# Reshaping a nanobody against an OmpR/PhoB-type domain

A tryptophan on a helix is the landmark of this site on a bacterial OmpR/PhoB-type domain-containing protein. Nearby lie a hydrophobic helical patch and a strand at the start of the chain. All structures and outcomes here were computed, and none was measured.

Target: MNGREVKLTRKEFDLLADLLRNRGRVQRRERLLQRVWGYEYPGETRTVDVHVRRLRKKLGPPADDWIETVVGVGYRVRAGD

Starting nanobody: QVQLQESGGGLVQAGGSLRLSCTTSGLILSDYDPSWFRQAPGEEREFVGAIFRGASSGDYADSVKGRFTISRDNAKNTFYLQMNSLKTEDTAVYYCAAFRLTRLGGLKAKTYWGQGTQVTVSS

The two are predicted to dock like this:
């Protein structure tokens, strides 16, 4: 597989950028919601889960290898086990 | 027209060292996050390590921490994997990859992969 390019929505882009900026550290759903959607966003933390699922689907193998779910807490871009 | 090509693979005895290179063309490496993956026969491709944009050091899988080091030479559009204290379980095809999150031409994620180089560690 030589090359892959995918378009992202603004929130997908900002979420991925935030996870990459904070790679290796688990990011709680609540913090991700605040940083990406804003402090006054009325939605629930499930919005983060939906966007992570969309990112994984759009990105394919890199996301399957990089974006980890930490059950009950949130997400991180892995930096190794 | 973006190309990544691994080189430097081969046969080496356990305890030895090997340096892989990933030569890139058609991109400006300083805009990308380089990484290495590997795949042993019959297994899923696994993450080895990456050096993300803005980081001074790489992040590695636990199985290779302390033994493997990623470095980059942006002027040569090349990045490397230095593998020391090699073990038979390090035997795999090693793939380089480059990733970029960019606003250029829209909000996009770009990933490019090399074709792989075989590393065989014999006892």
């Amino acid at each position: 597989m030589n090359g892959r390019e995918v378009k992202l929505t603004r929130k997908e882009f900002d979420l991925l950028a935030d996870l990459l900026r904070n790679r290796g550290r688990v990011q709680r759903r609540e913090r991700l919601l605040q940083r990406v959607w804003g402090y006054e966003y009325p939605g629930e933390t499930r919005t983060v889960d939906v966007h992570v699922r969309r990112l994984r689907k759009k990105l394919g193998p890199p996301a399957d290898d990089w974006i980890e779910t930490v059950v009950g807490v949130g997400y991180r871009v892995r930096a190794g086990d | 027209q973006v190309q990544l090509q691994e080189s430097g693979g081969g046969l080496v005895q356990a305890g030895g060292s090997l340096r892989l290179s990933c030569t890139t063309s058609g991109l400006i490496l300083s805009d990308y996050d380089p990484s290495w993956f590997r795949q042993a026969p019959g297994e899923e491709r696994e993450f080895v390590g990456a050096i993300f944009r803005g980081a001074s050091s790489g992040d590695y899988a636990d199985s290779v921490k302390g033994r493997f080091t990623i470095s980059r030479d942006n002027a040569k559009n090349t990045f490397y994997l230095q593998m020391n204290s090699l073990k038979t379980e390090d035997t795999a095809v090693y793939y380089c990859a480059a990733f970029r999150l960019t606003r250029l031409g829209g909000l996009k994620a770009k990933t490019y992969w090399g074709q792989g180089t075989q590393v065989t560690v014999s006892s």

Numbering is sequential along each chain and follows no antibody scheme. Initially, the binder's CDR3 paired backbone to backbone with target Arg4, Val6 and Leu8, while binder Phe47 and Phe99 lay against target Trp66. Every replacement below was made in the binder.

## Lys108Val

Lys108, in CDR3, touched target Lys7 and formed a salt bridge with Glu5. In the prediction, Lys108Val appeared detrimental to binding. The mutant could not be placed reliably, so losing the charge pair was only a possible cause.

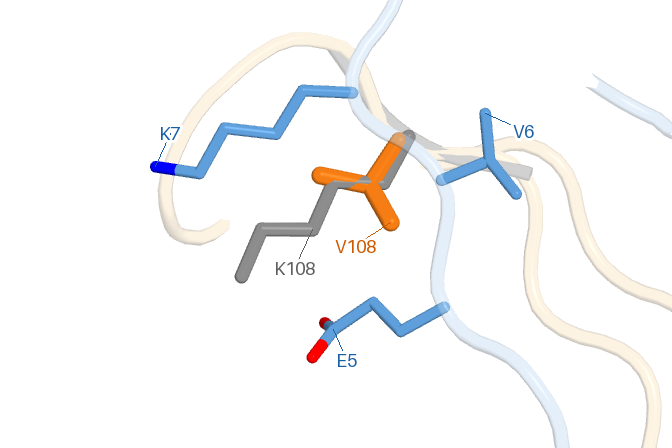
Lys108Val near target Glu5, Val6 and Lys7, with the old side chain gray, the new one orange and target residues blue. Throughout, dashed lines are the polar contacts of just the one model drawn; the description keeps to bonds found in a majority of the models.

## Ser35Tyr

Ser35, in CDR1, only grazed target Trp66. Predicted binding improved greatly, and this mutant became the best design so far. Tyr35 lay against Trp66, and framework Trp113 gained contact with target Asn2, Gly3 and Arg4. The aromatic ring probably filled space that serine left empty.

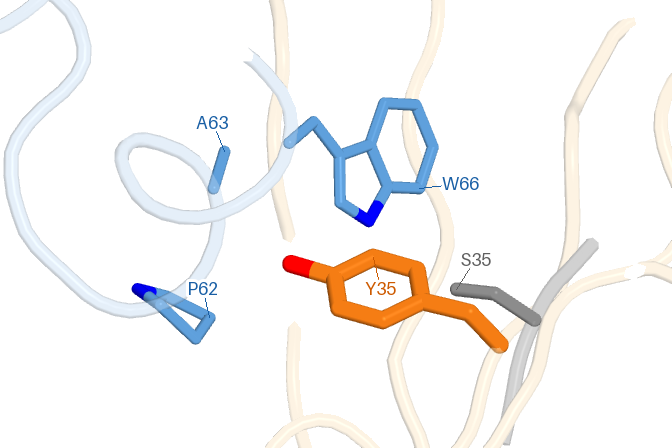
Ser35Tyr near target Pro62, Ala63 and Trp66.

## Leu107Asp, Lys110Ala and Thr111Val

In CDR3, Leu107 touched target Arg10 and Phe13, Lys110 formed a salt bridge with Glu5, and Thr111 touched Pro62. By the model, this mutant should bind far less tightly than the best design so far. Asp107 gained a salt bridge with Arg10, but Ala110 lost the one with Glu5, and Val111 traded Pro62 for Trp66. The losses may have outweighed the gain.

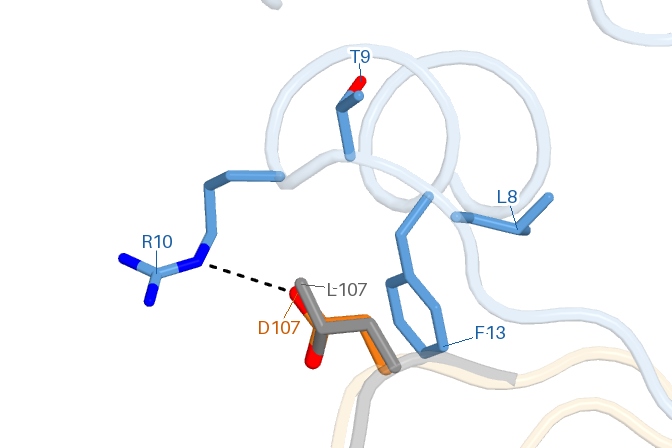
Leu107Asp near target Leu8, Arg10 and Phe13.

## Asp59Ser, Leu107Asp and Lys108Val

Asp59, in CDR2, touched target Arg78 and hydrogen-bonded to the backbone of Ala79 and Gly80. Leu107 met Arg10 and Phe13, and Lys108 paired with Glu5. According to the prediction, this mutant bound better, and all three replacements were carried forward.

Ser59 still touched Ala79 and Gly80, Asp107 kept Phe13 and its backbone bond to Leu8, and Val108 made only glancing contacts. Binder Phe52 newly reached Ala79, and Tyr112 reached Glu5. No replacement could be credited individually, but a valine unfavorable in the starting design was tolerated in this setting.

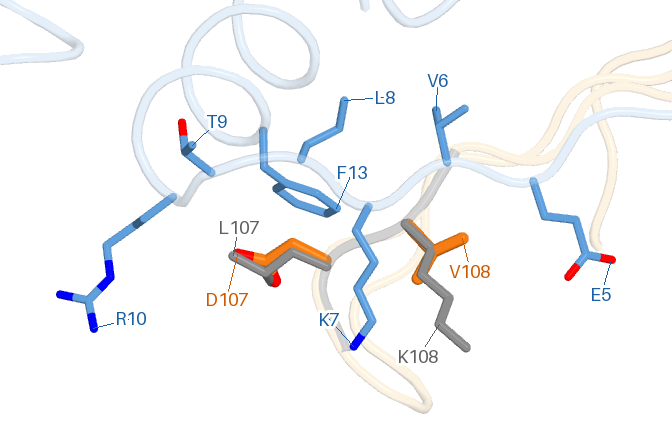
Leu107Asp and Lys108Val near target Glu5, Lys7, Arg10 and Phe13.

## Tyr35Ser, Gly105Leu and Tyr112Phe

Tyr35 rested on target Trp66. In CDR3, Gly105 had no lasting contact, while Tyr112 touched Gly3 and hydrogen-bonded to Glu5. Taken as modelled, this mutant might well bind far less tightly. Ser35 hardly reached Trp66, Leu105 brushed Lys7, and Phe112, lacking a hydroxyl, kept only Gly3. Both the lost ring at 35 and the lost hydrogen bond may have contributed.

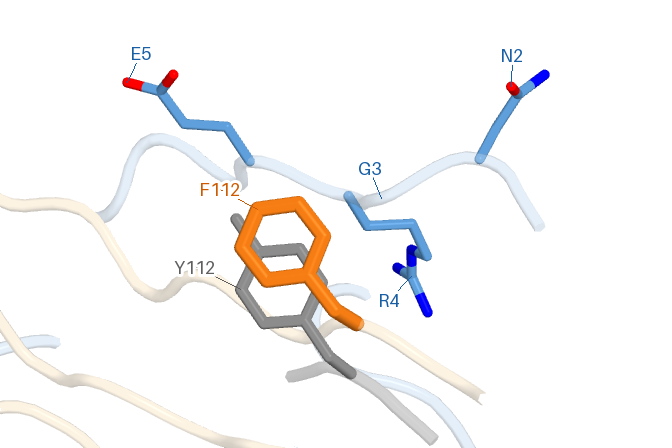
Tyr112Phe near target Gly3 and Glu5.

## Leu101Tyr, Val108Asp and Tyr112Leu

Leu101, in CDR3, nestled among target Phe13, Leu16, Ala17 and Leu20. Val108 skimmed the strand, and Tyr112 bonded to Glu5. The set was predicted to be very detrimental, and no dependable pose emerged. Tyrosine may have crowded the hydrophobic patch, or aspartate repelled Glu5, but neither idea was tested alone.

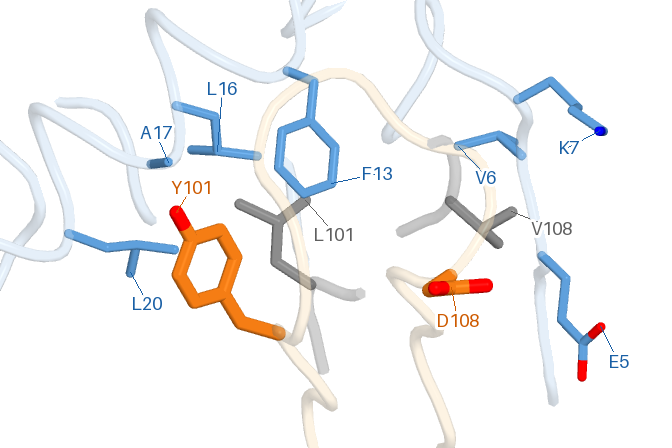
Leu101Tyr and Val108Asp, laid onto the earlier design's pose, near target Glu5, Phe13, Leu16 and Leu20.

## Thr111Ile

Thr111 touched target Pro62 and Ala63, and its backbone bonded to Arg4. The replacement appeared detrimental to computed binding. Ile111 kept the backbone bond but met Leu59 instead, and binder Tyr112 lost its hydrogen bond to Glu5. Leaving Pro62 and Ala63 may have unsettled the loop.

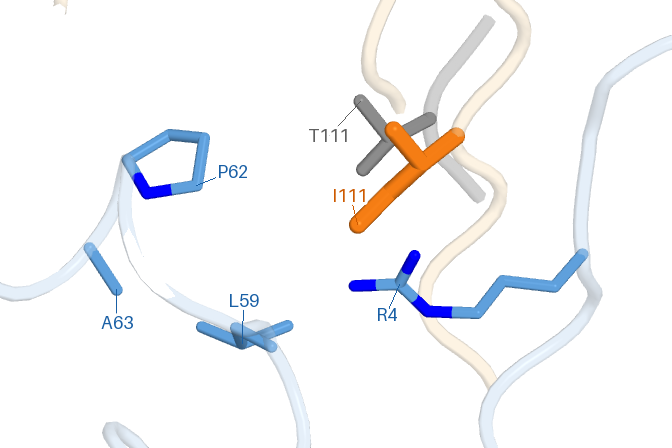
Thr111Ile near target Arg4, Leu59, Pro62 and Ala63.

## Thr111Val

Valine swapped a methyl for the hydroxyl of Thr111, the residue beside target Pro62 and Ala63. Predicted binding was greatly weakened. Val111 kept only the backbone bond to Arg4, and binder Phe99 lost Ala63. As valine and threonine are similar in size, the hydroxyl may have helped seat this residue.

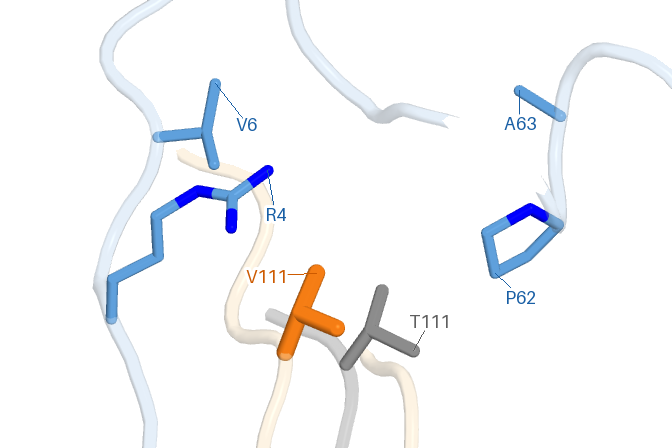
Thr111Val near target Arg4, Pro62 and Ala63.

## Tyr35Ser, Ser59Asp and Asp107Tyr

Tyr35 touched target Trp66, Ser59 touched Ala79 and Gly80, and Asp107 touched Phe13. This mutant was expected to bind far less tightly. Tyr107 spread across Leu8, Thr9, Arg10 and Phe13, and Asp59 formed a salt bridge with Arg23, but Ser35 lost Trp66. The new contacts apparently could not compensate.

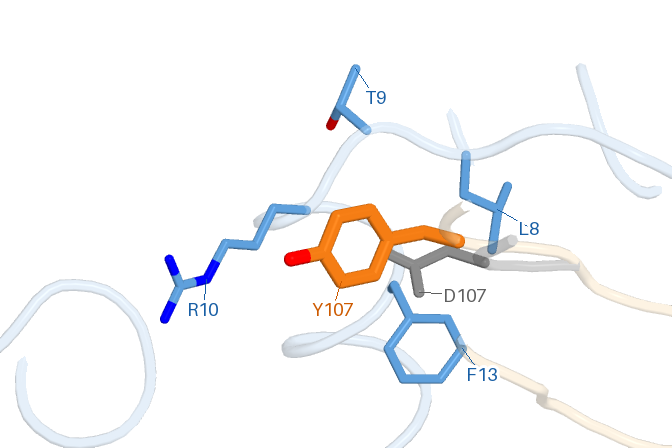
Asp107Tyr near target Leu8, Thr9, Arg10 and Phe13.

## Tyr35Ser, Ser59Asp and Asp107Phe

The same residues, facing target Trp66, Ala79 and Phe13 respectively, were replaced, now with phenylalanine at 107. According to the prediction, binding was far worse. Phe107 covered the same residues as tyrosine had, and Asp59 touched only Ala79. Losing the Trp66 contact at 35 was again a plausible cause.

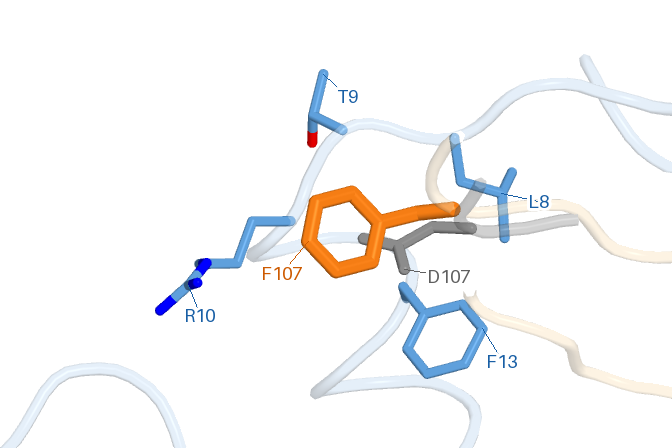
Asp107Phe near target Leu8, Thr9, Arg10 and Phe13.

## Lys110Ala

Lys110 lay against target Glu5, without a salt bridge in the best design so far. Taken alone, the replacement might well cause a large loss of predicted affinity. Ala110 still touched Glu5, but binder Arg45, Phe52 and Phe99 lost Pro62, Ala79 and Ala63 respectively. The long, positive side chain may have helped orient the binder beside the acidic Glu5.

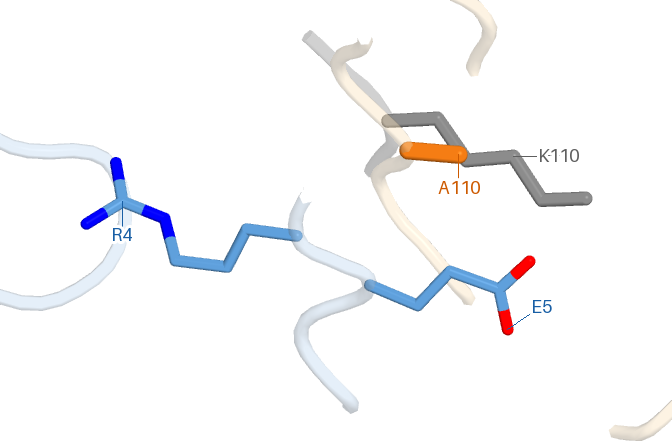
Lys110Ala near target Arg4 and Glu5.

## Ala109Tyr, Lys110Asn and Thr111Leu

This CDR3 stretch followed the target strand: Ala109 bonded to the backbone of Val6, Lys110 touched Glu5, and Thr111 bonded to Arg4. The set was computed to be very detrimental, and its placement was uncertain. Added bulk may have disrupted the strand pairing, though the lysine was also gone.

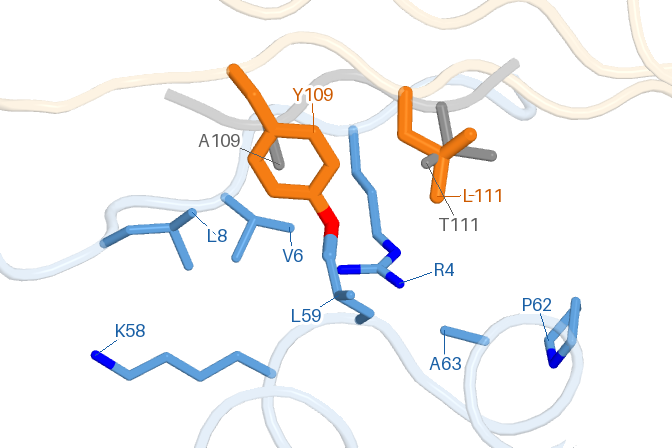
Ala109Tyr and Thr111Leu near target Val6, Leu8, Leu59 and Pro62.

## Tyr35Ser, Asp107Leu and Val108Lys

Tyr35 met target Trp66, Asp107 met Phe13, and Val108 brushed the strand. Restoring their starting residues appeared very detrimental to predicted binding. Leu107 regained Arg10 and Lys108 its salt bridge with Glu5, while Ser35 scarcely reached Trp66. Ser59, the only remaining change, seemed unable to sustain the earlier gains.

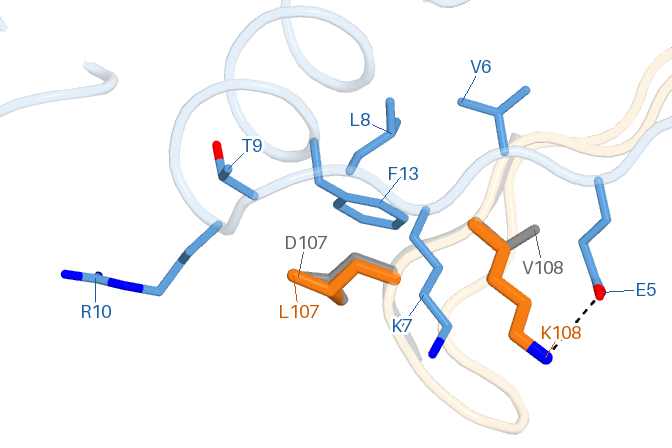
Asp107Leu and Val108Lys near target Glu5, Lys7, Arg10 and Phe13.

## Asp107Val

Asp107 touched target Phe13 and bonded to the backbone of Leu8. Predicted binding was greatly weakened. Val107 kept both interactions and added packing against Leu8, so the contacts did not explain the loss. Removing a negative charge near Arg10 may have mattered, as may valine's branched shape.

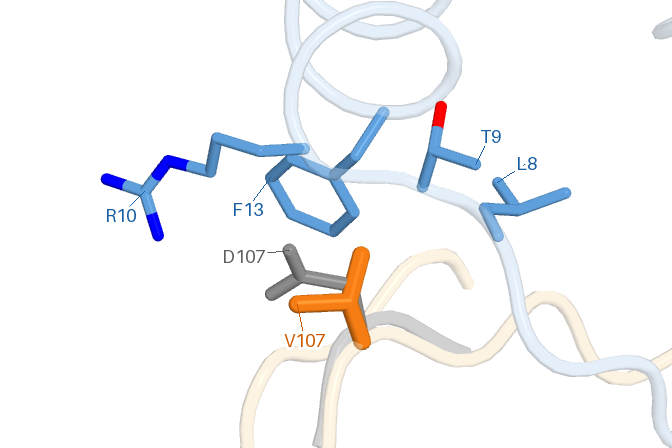
Asp107Val near target Leu8, Arg10 and Phe13.

## Tyr35Ser, Ser59Asp and Asp107Gly

Tyr35 lay on target Trp66, Ser59 by Ala79 and Gly80, and Asp107 by Phe13. By the model, this mutant should bind far less tightly. It had no trustworthy pose. Glycine may have loosened the strand pairing, compounding the loss of Tyr35.

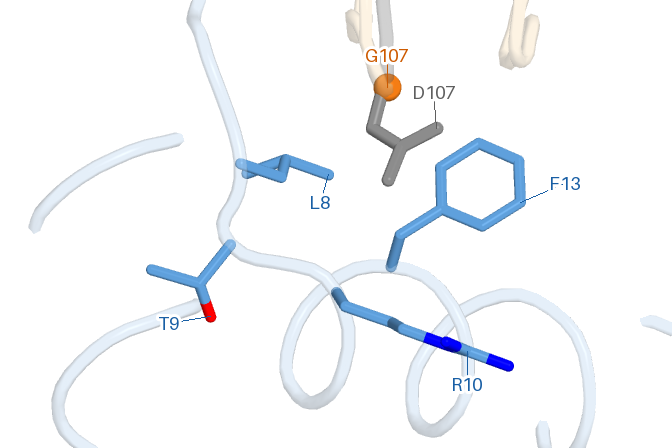
Asp107Gly near target Leu8, Arg10 and Phe13.

## Val108Ile

Val108 lightly touched target Glu5, Val6, Lys7 and Phe13. According to the prediction, the mutant bound about as well as the best design so far, and it was not carried forward. Ile108 brushed the same residues, suggesting that the extra carbon had little to grip.

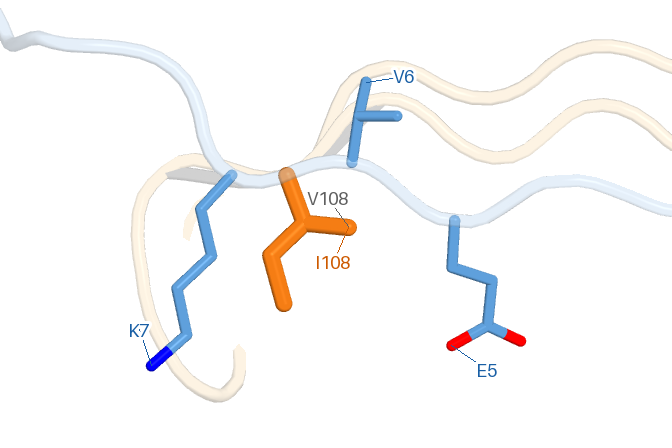
Val108Ile near target Glu5, Val6 and Lys7.

## Asp33Ser, Asp107Phe and Thr111Tyr

Asp33, in CDR1, touched target Trp66, Asp107 touched Phe13, and Thr111 touched Pro62 and Ala63. Taken together, these replacements might well leave predicted affinity about the same, and they were not kept. Ser33 drew back from Trp66, Phe107 met Leu8, Arg10 and Phe13, and Tyr111 met Arg4, Pro61 and Pro62. Gains and losses may have cancelled. Unlike the earlier Phe107 mutant, this one retained Tyr35 and Ser59.

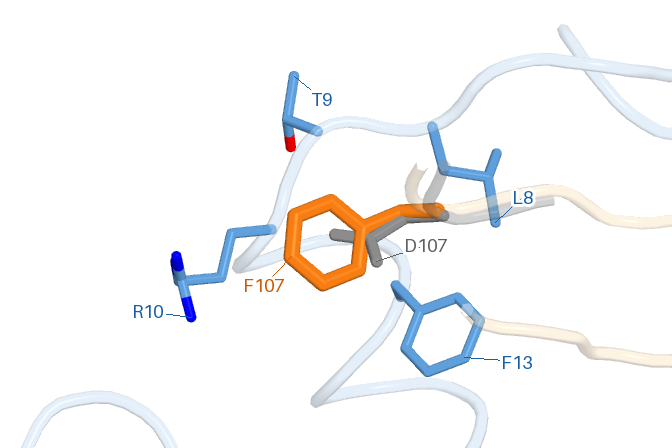
Asp107Phe near target Leu8, Arg10 and Phe13.

## The final design

The best design overall carried Ser35Tyr, Asp59Ser, Leu107Asp and Lys108Val. Its interface was modelled with confidence, and it was predicted to bind far better than the starting nanobody.

Final nanobody: QVQLQESGGGLVQAGGSLRLSCTTSGLILSDYDPYWFRQAPGEEREFVGAIFRGASSGSYADSVKGRFTISRDNAKNTFYLQMNSLKTEDTAVYYCAAFRLTRLGGDVAKTYWGQGTQVTVSS

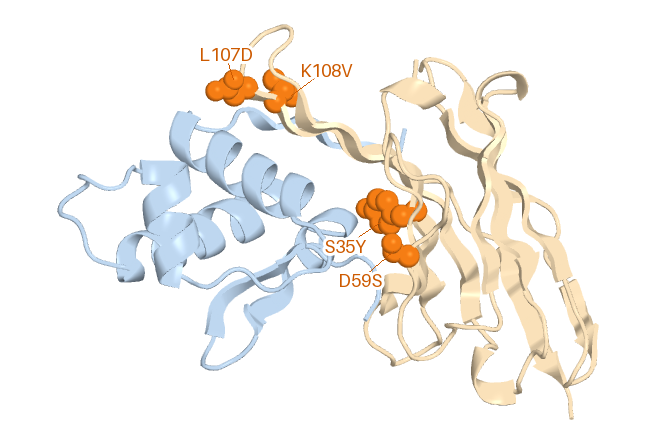
The final complex, with the target pale blue, the binder pale orange and side chains that differ from the start as orange spheres.

## What this target wants from a binder

The predictions favored tyrosine at binder position 35 against target Trp66, the only replacement that helped on its own. Every mutant that restored serine there fared far worse, though always with other changes. The final model also placed Leu101 in the hydrophobic patch around target Phe13 and Leu20, and paired the backbone of binder residues 107, 109, 111 and 113 with the target strand.

Along that strand, the predictions favored a small Ala109, a positive Lys110 and a hydrogen-bonding Tyr112, the latter two beside target Glu5, although only Lys110 was tested alone. Thr111 suited target Pro62 and Ala63. Ser59, Asp107 and Val108 helped as a group, and isoleucine served about equally at 108. Phe107 and Tyr111 were tolerated in one combination.

The predictions argued against valine at 107, alanine at 110, and valine or isoleucine at 111. They also cautioned against judging a replacement by its own contacts, since added packing or a new salt bridge often accompanied weaker computed binding.